A methionine on the target sits amid a cluster of side chains from two of the binder's helices, and even its backbone is engaged, through a hydrogen bond. The target is a TetR family transcriptional regulator from the Rhodococcus erythropolis group, and the binder is a three-helix minibinder of 72 residues.

Target sequence: MITREGILESCATLFSRTGFAGTSINDILAISKSTKGAMYFHFSKKESIADEMLLRWSEAVSATMGKAEATGQPADRQILIVYRELARRVETEAITRAGLVLSTDKTLSGARATYEAWTEALTPLVIDSIRSGALDCAESMSRLAERGVGEQIDEIRR

Starting design: MEDSDGDWYRELFLQQIRDFIFKIIREDLSREELENFYAWVSELFREFFPKDGKASERVLREIFEEFRKFLR

Here is the predicted structure of the unmutated complex.
Amino acid sequence: MITREGILESCATLFSRTGFAGTSINDILAISKSTKGAMYFHFSKKESIADEMLLRWSEAVSATMGKAEATGQPADRQILIVYRELARRVETEAITRAGLVLSTDKTLSGARATYEAWTEALTPLVIDSIRSGALDCAESMSRLAERGVGEQIDEIRR
Amino acid sequence: MEDSDGDWYRELFLQQIRDFIFKIIREDLSREELENFYAWVSELFREFFPKDGKASERVLREIFEEFRKFLR
């Protein structure tokens, strides 16, 4: 039996490698071992499958933000937790990885909104962090003028 | 995921971080807020260099060039 989740997993592998436009319905049918009729029972079109993965990306962002908030740590630490956890999920979860890839796809109508939504979700957390001002400012912007960008990057790498 | 040739999605992830940082830099930030954001960005990228050195370097270079526009 072909399940909705099974179609998503099969498509995620393809979308993460070749993008939305680079993945055909026939490719999806072949890897999922599905007929057009069986696939369309679950998803009205290829775009519907991609839209679900965009939704899954938004849910991953929300889940990692919730986890970070639950730690009770300061905002600057919460943001690091979010990015570290999203990177881990992108590396280990095919559907999450596909959602990230699809969110950058200019040919997919829901992609831009998905991409912008997660930057908007993080904005208050970052603003609160920089306004609360607890960070040690040993790294000063004036060093970009004195040292140049390349030397400053070397300092951050160290 | 292993150390595979899937690294291009890591670059997409870093480009999203860059775009986010550009968005915040262009807010109406005080000089003190901008300095705090520079420090935060520096700390964030320390997290990525051990794993994604080349991509992190390219992205951070773009970000630091953007910060330089506010030096006076």
């Amino acid at each position: 039996m072909i399940t909705r989740e099974g179609i998503l997993e099969s498509c995620a592998t393809l979308f993460s490698r070749t993008g939305f436009a680079g993945t055909s319905i026939n490719d999806i049918l072949a890897i999922s071992k599905s007929t057009k009729g069986a696939m369309y029972f679950h998803f009205s079109k290829k775009e519907s499958i991609a839209d679900e993965m965009l939704l899954r990306w938004s849910e991953a962002v929300s889940a990692t933000m919730g986890k970070a908030e639950a730690t009770g740590q300061p905002a600057d630490r919460q943001i690091l937790i979010v990015y570290r956890e999203l990177a881990r999920r992108v590396e280990t979860e095919a559907i999450t990885r596909a959602g990230l890839v699809l969110s950058t796809d200019k040919t997919l109508s829901g992609a831009r909104a998905t991409y912008e939504a997660w930057t908007e979700a993080l904005t208050p957390l970052v603003i609160d962090s920089i306004r609360s001002g607890a960070l040690d400012c040993a790294e000063s912007m004036s060093r970009l003028a004195e040292r140049g960008v390349g030397e400053q990057i070397d300092e951050i790498r160290r | 995921m292993e150390d595979s040739d899937g690294d291009w999605y890591r670059e997409l992830f870093l480009q999203q971080i860059r775009d986010f940082i550009f968005k915040i830099i262009r807010e109406d930030l005080s000089r003190e807020e901008l300095e705090n954001f520079y420090a935060w960005v520096s700390e964030l990228f320390r997290e990525f260099f051990p794993k994604d050195g080349k991509a992190s370097e390219r992205v951070l270079r773009e970000i630091f060039e953007e910060f330089r526009k506010f030096l006076r």

All structures and binding changes here are computed rather than measured, and reflect how a predictive model rates each variant's interface.

## Round 1: Asp19Leu, Phe37Val, Ala39Ile

Asp19Leu in helix 1, with Phe37Val and Ala39Ile in helix 2, is predicted to bind far more weakly than the starting design. Leu19 gains contact with target Tyr115, and Ile39 with target Leu135 and Ser140. However, Phe37 spans target Val126 and Ile130, whereas the smaller valine reaches only Ile130, and the binder shifts. Lost aromatic packing may outweigh the gains, though no single replacement can be blamed.

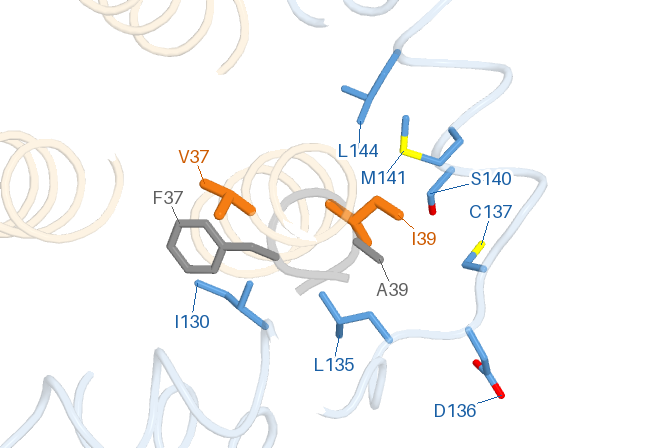
Ala39Ile and Phe37Val near target Ile130, Leu135 and Ser140, with old side chains gray, new ones orange and target residues blue. Here and below, any dashes link polar atoms that lie close in one sampled model; a bond that most other predictions lack is treated as absent in the text.

## Round 2: Leu12Glu, Ala39Phe, Arg68Lys

The calculation disfavors Leu12Glu, Ala39Phe and Arg68Lys, one in each helix. Position 12 trades hydrophobic contact with target Val101 for a hydrogen bond to target Thr104. Phe39 only grazes the surface, and Lys68 lacks the arginine's contacts with target Leu144 and Val149. One new hydrogen bond may be poor compensation for that packing.

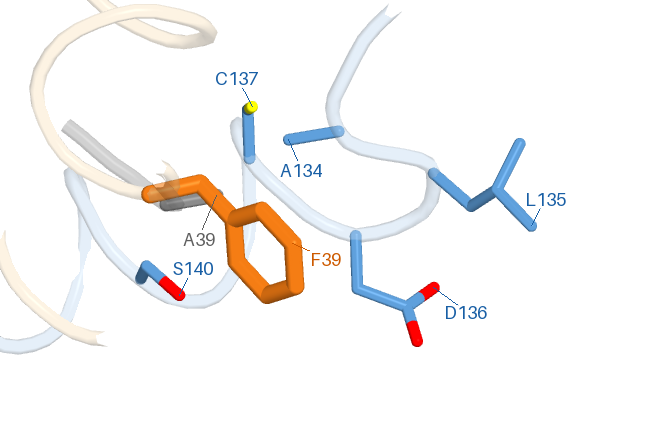
Ala39Phe beside target Leu135, Cys137 and Ser140.

## Round 3: Phe67Gln

Phe67Gln, in helix 3, is predicted to destabilize the complex. The phenylalanine lies against target Met141, the methionine within the binder's cluster. Glutamine finds no lasting partner, and the binder moves. Aromatic rings pair well with methionine's nonpolar, sulfur-containing side chain, which probably makes a polar amide a poor substitute.

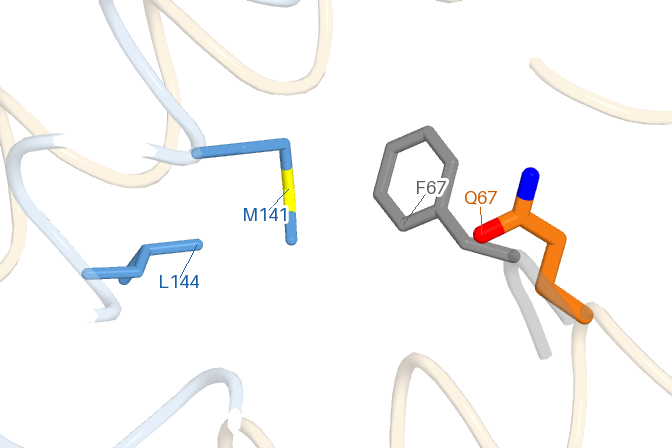
Phe67Gln with target Met141 and Leu144.

## Round 4: Trp8Asp

Trp8Asp leaves predicted binding about the same. Early in helix 1, the tryptophan touches target Ser16, Arg17 and Val101, and aspartate keeps none of these contacts. A large side chain can evidently sit at an interface while contributing little.

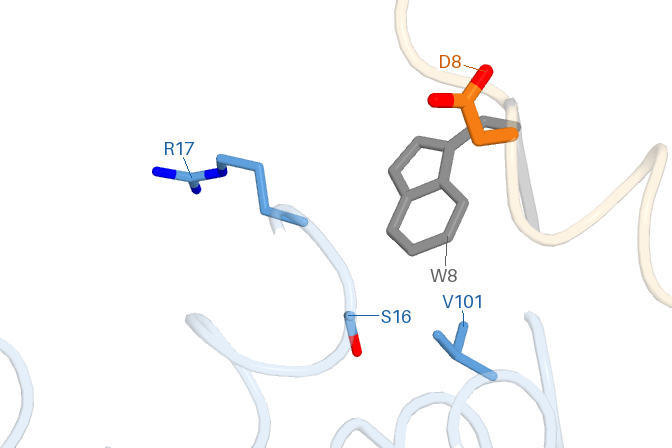
Trp8Asp near target Ser16, Arg17 and Val101.

## Round 5: Arg10Lys

The calculation is indifferent to Arg10Lys in helix 1. Lysine gives up the arginine's packing against target Glu91 but preserves the salt bridge, so either positive side chain appears to serve.

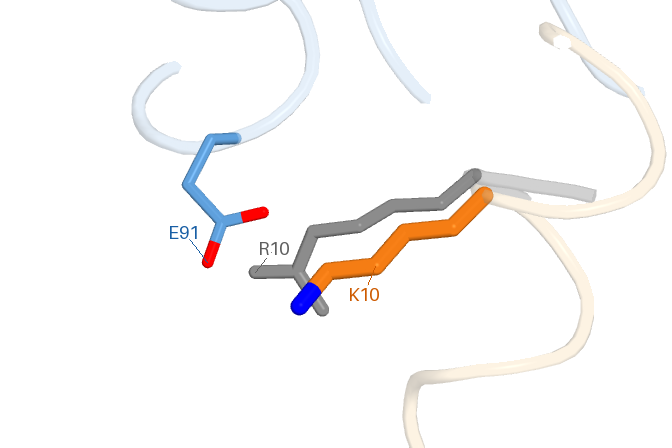
Arg10Lys opposite target Glu91.

## Round 6: Trp40Tyr, Glu43Asp, Arg61Ser

Trp40Tyr and Glu43Asp in helix 2, with Arg61Ser in helix 3, produce no clear predicted change. Tyrosine retains the tryptophan's contacts with target Asp76 and Ile79, suggesting that a smaller ring suffices. Position 43 skims the target before and after, while Ser61 largely withdraws from target Val149 and Ile153.

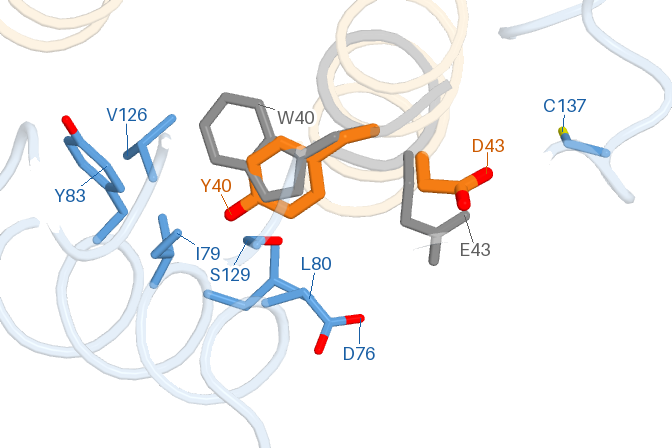
Trp40Tyr and Glu43Asp among target Asp76, Ile79, Leu80 and Cys137.

## Round 7: Tyr9Trp

Tyr9Trp is neither favored nor disfavored by the calculation, so the starting design remains the running best. At this helix 1 position, both rings rest on target Val90 and Glu91. Tryptophan drops the contact with target Arg97, at no apparent cost.

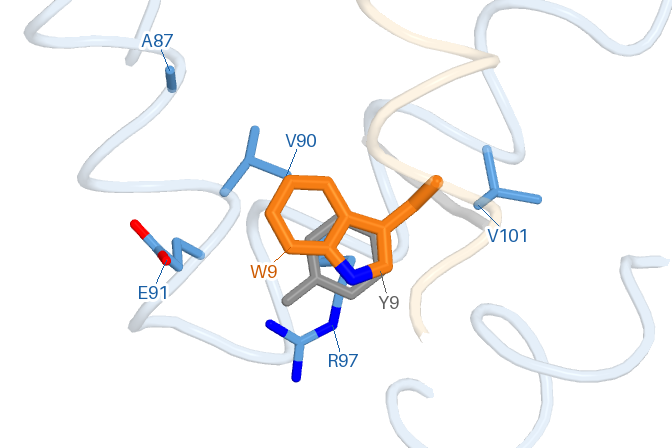
Tyr9Trp beside target Val90, Glu91 and Arg97.

## Round 8: Glu27Arg

With Glu27Arg, the design is predicted to bind more tightly and becomes the running best. In the loop after helix 1, glutamate has no stable contact with the target, whereas arginine reaches target Ile127. Because that partner is nonpolar, the benefit plausibly comes from packing by the long side chain, although the reversed charge could also contribute.

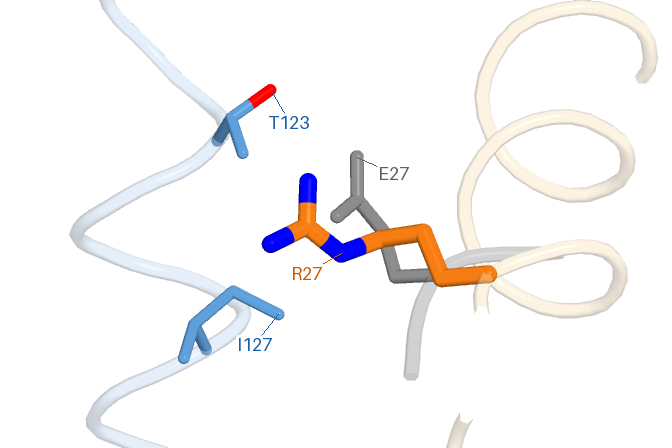
Glu27Arg near target Thr123 and Ile127.

## Round 9: Leu29Val

Leu29Val, added to the design carrying Arg27, is strongly disfavored by the calculation. Neither version of this loop residue holds a steady target contact in this comparison, so local contacts do not explain the result. The binder repositions, separating its Arg10 from target Glu91 and its Leu34 from target Met141. Valine, which branches close to the backbone, may alter how the loop sets the helices.

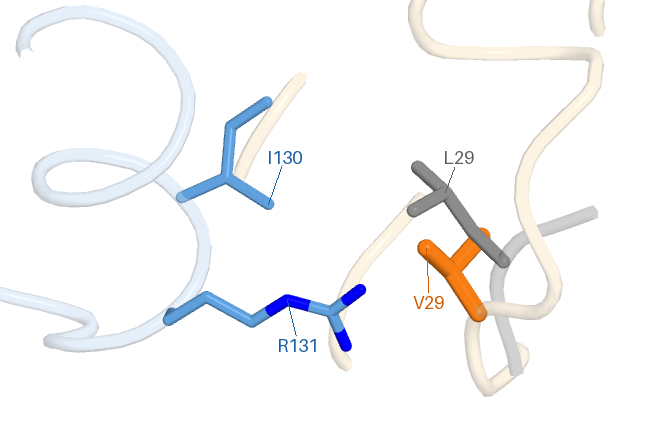
Leu29Val with target Ile130 and Arg131.

## Round 10: Asp5Ser, Phe20Leu, Glu43Asp

Together, Asp5Ser, Phe20Leu and Glu43Asp are predicted to stabilize the complex, and all three join Arg27 in the running best. Position 5, in the opening loop, stays off the target. In helix 1, Leu20 keeps target Thr119, Leu122 and Thr123 but loses Val126 and a backbone hydrogen bond to Tyr115. Binder Gln16 gains hydrogen bonds with target Tyr83 and Tyr115, and binder Phe13 meets target Trp118.

Glu43 sits near the similarly charged target Glu139, whereas the shorter aspartate lies against target Cys137. Reduced repulsion and better seating of helix 1 are both plausible, but neither is isolated, and the round 6 combination containing Glu43Asp brings no gain.

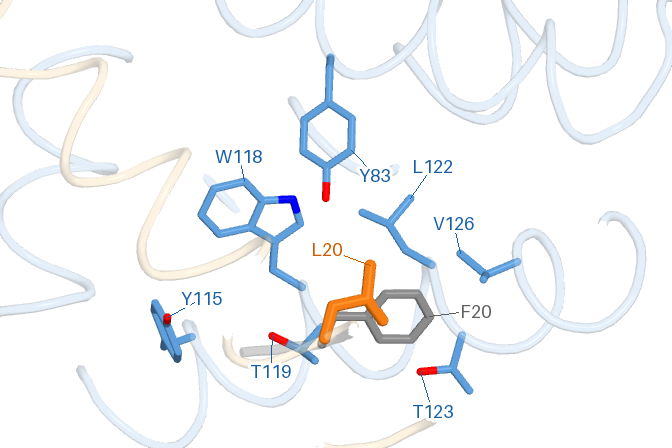
Phe20Leu among target Tyr115, Thr119, Leu122, Thr123 and Val126.

## Round 11: Tyr9Phe

Predicted binding holds level with Tyr9Phe, which is not kept. Removing the hydroxyl removes a hydrogen bond to target Glu91, but the ring still covers target Val90 and Glu91 and adds Ala87. Binder Arg10 also recovers its salt bridge. Here, as in round 7, one aromatic ring seems as suitable as another.

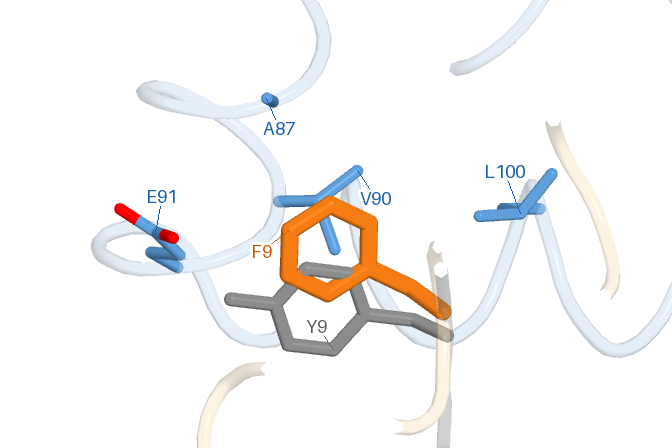
Tyr9Phe beside target Ala87, Val90 and Glu91.

## Round 12: Ser4Glu, Gln15Lys, Arg46Asp

A design with Ser4Glu, Gln15Lys and Arg46Asp is predicted to bind more weakly. Loop position 4 remains clear of the target, and helix 1 position 15 loses a backbone hydrogen bond to target Tyr115. In helix 2, Arg46 forms a salt bridge with target Glu139 and leans on target Ile156, while aspartate does neither. That loss is a likely contributor, though this round alone cannot separate it.

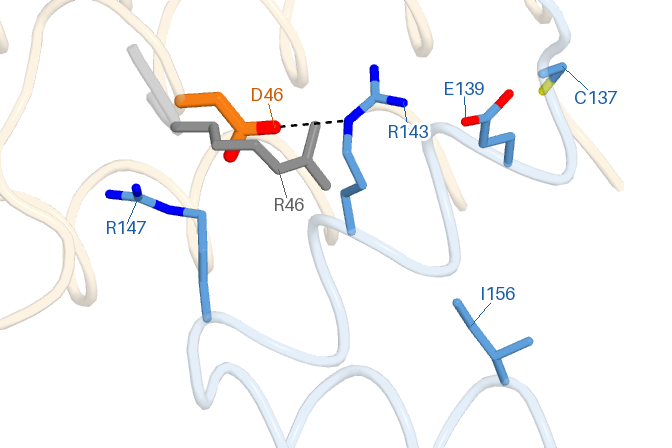
Arg46Asp near target Glu139 and Ile156.

## Round 13: Ile24Ser

The calculation disfavors Ile24Ser. Late in helix 1, isoleucine fits against target Thr123 and Val126, and serine retains only Val126. A small polar side chain probably covers this largely nonpolar stretch of target helix less well.

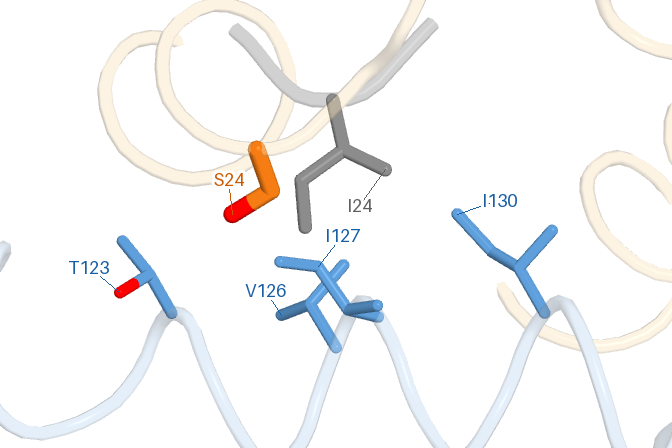
Ile24Ser opposite target Thr123 and Val126.

## Round 14: Ser42Ile, Phe48Ile, Glu57Arg

Ser42Ile and Phe48Ile in helix 2, combined with Glu57Arg in helix 3, are predicted to destabilize the complex. Position 42 still touches target Glu139, and position 48 keeps target Tyr83 but loses Arg84. Arg57 gains packing with target Ile153 and a salt bridge to target Asp154, yet brings its positive charge close to target Arg157. That repulsion may offset the new contacts.

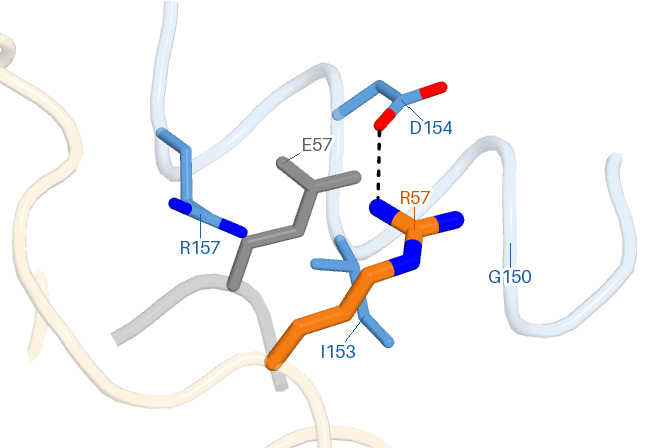
Glu57Arg among target Ile153, Asp154 and Arg157.

## Round 15: Phe48Ile

On its own, Phe48Ile makes little difference to the calculation and is not carried forward. The contacts with target Tyr83 and Arg84 both disappear, so the ring seems dispensable. This points to position 42, position 57 or the combination as the source of the previous round's decline.

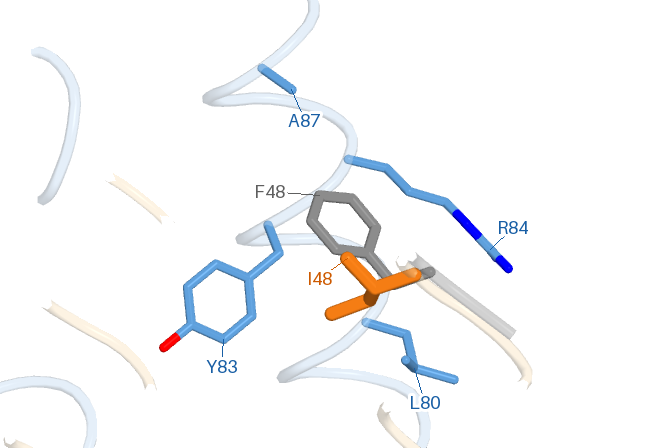
Phe48Ile beside target Tyr83 and Arg84.

## Round 16: Ile24Leu, Arg46Ile, Arg61Gln

Weaker binding is predicted for Ile24Leu, Arg46Ile and Arg61Gln together. Leu24 preserves contact with target Thr123 and Val126, while Gln61 lets go of target Ile153. Ile46 leaves target Glu139 and Ile156 for target Arg143, and the binder shifts. Removing Arg46 is again a reasonable suspect, although the other replacements may share the cost.

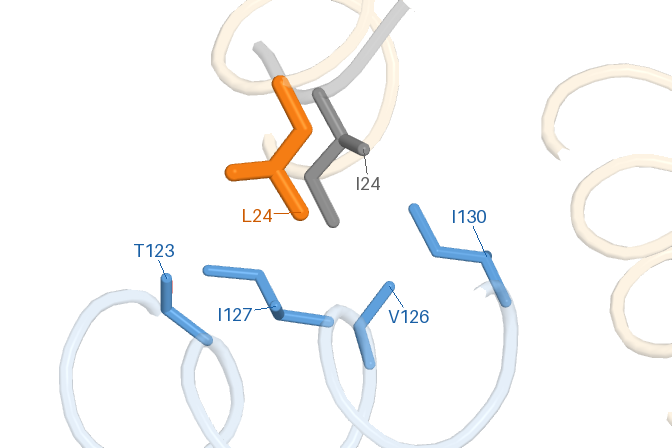
Ile24Leu with target Thr123, Val126 and Ile127.

## Round 17: Arg46Asp

Arg46Asp alone is disfavored by the calculation. This time the aspartate forms salt bridges with target Arg143 and Arg147, in place of the arginine's contacts with target Glu139 and Ile156. The binder also moves, and its Glu35 loses both packing and a hydrogen bond with target Met141. New salt bridges apparently do not repay the disruption of the existing network.

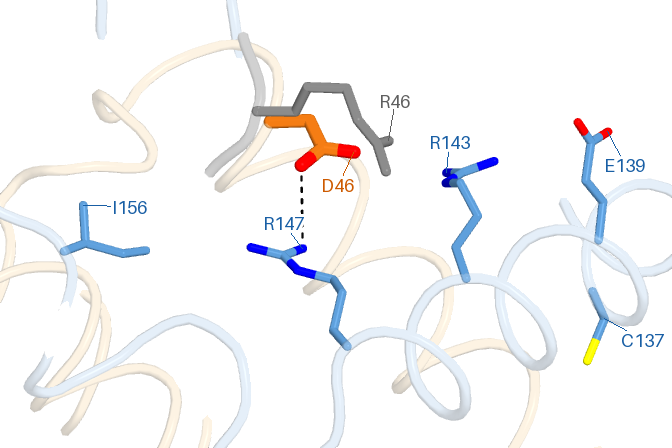
Arg46Asp among target Glu139, Arg143, Arg147 and Ile156.

## Round 18: Glu33Val

Glu33Val is predicted to destabilize the complex greatly. Near the start of helix 2, glutamate lies along target Arg131 and forms a salt bridge with it. Valine touches target Ile130 instead, and binder Glu35 loses its hydrogen bond to the backbone of target Met141. The charge pair may position this helix in a way that hydrophobic contact cannot.

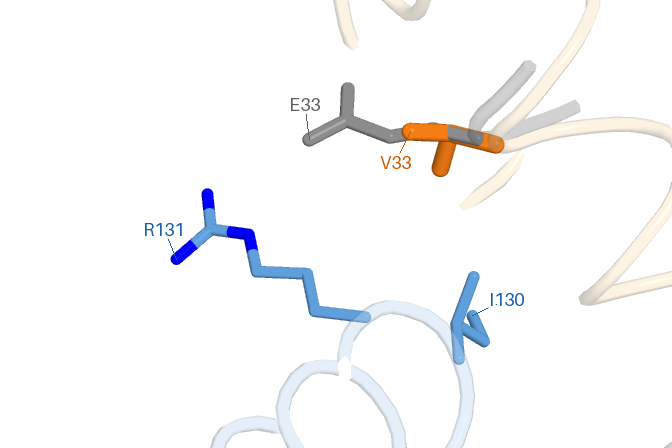
Glu33Val near target Ile130 and Arg131.

## The resulting design

The best design overall comes from round 10. It carries Asp5Ser, Phe20Leu, Glu27Arg and Glu43Asp, has a confidently modelled interface, and is predicted to bind far more tightly than the starting design.

Final sequence: MEDSSGDWYRELFLQQIRDLIFKIIRRDLSREELENFYAWVSDLFREFFPKDGKASERVLREIFEEFRKFLR

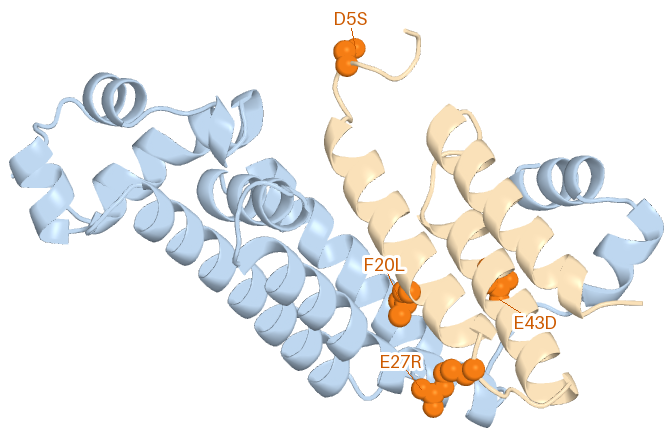
The whole final complex, with the target pale blue, the binder pale orange and side chains that differ from the start as orange spheres.

## What this target wants

The predictions favor broad nonpolar packing supported by specific charge pairs. Single replacements argue for an aromatic ring at binder position 67 against target Met141, a sizeable aliphatic side chain at 24 against target Thr123 and Val126, and arginine at 27 reaching target Ile127. They also favor glutamate at 33 for target Arg131 and arginine at 46 for target Glu139. Binder Leu20 and Asp43 are favored as part of a group with Ser5, and the case for keeping Leu12 and Phe37 likewise rests on combined replacements. Binder Phe13, Gln16, Tyr38 and Phe64 make extensive modelled contacts but remain untested.

The calculation tolerates other aromatic rings at binder position 9, lysine at 10, and loss of the ring at 8 or 48. It disfavors the polar replacements tried at 24 and 67, valine in place of the loop's Leu29, and giving up the salt bridges at 33 and 46, even when new contacts appear in exchange.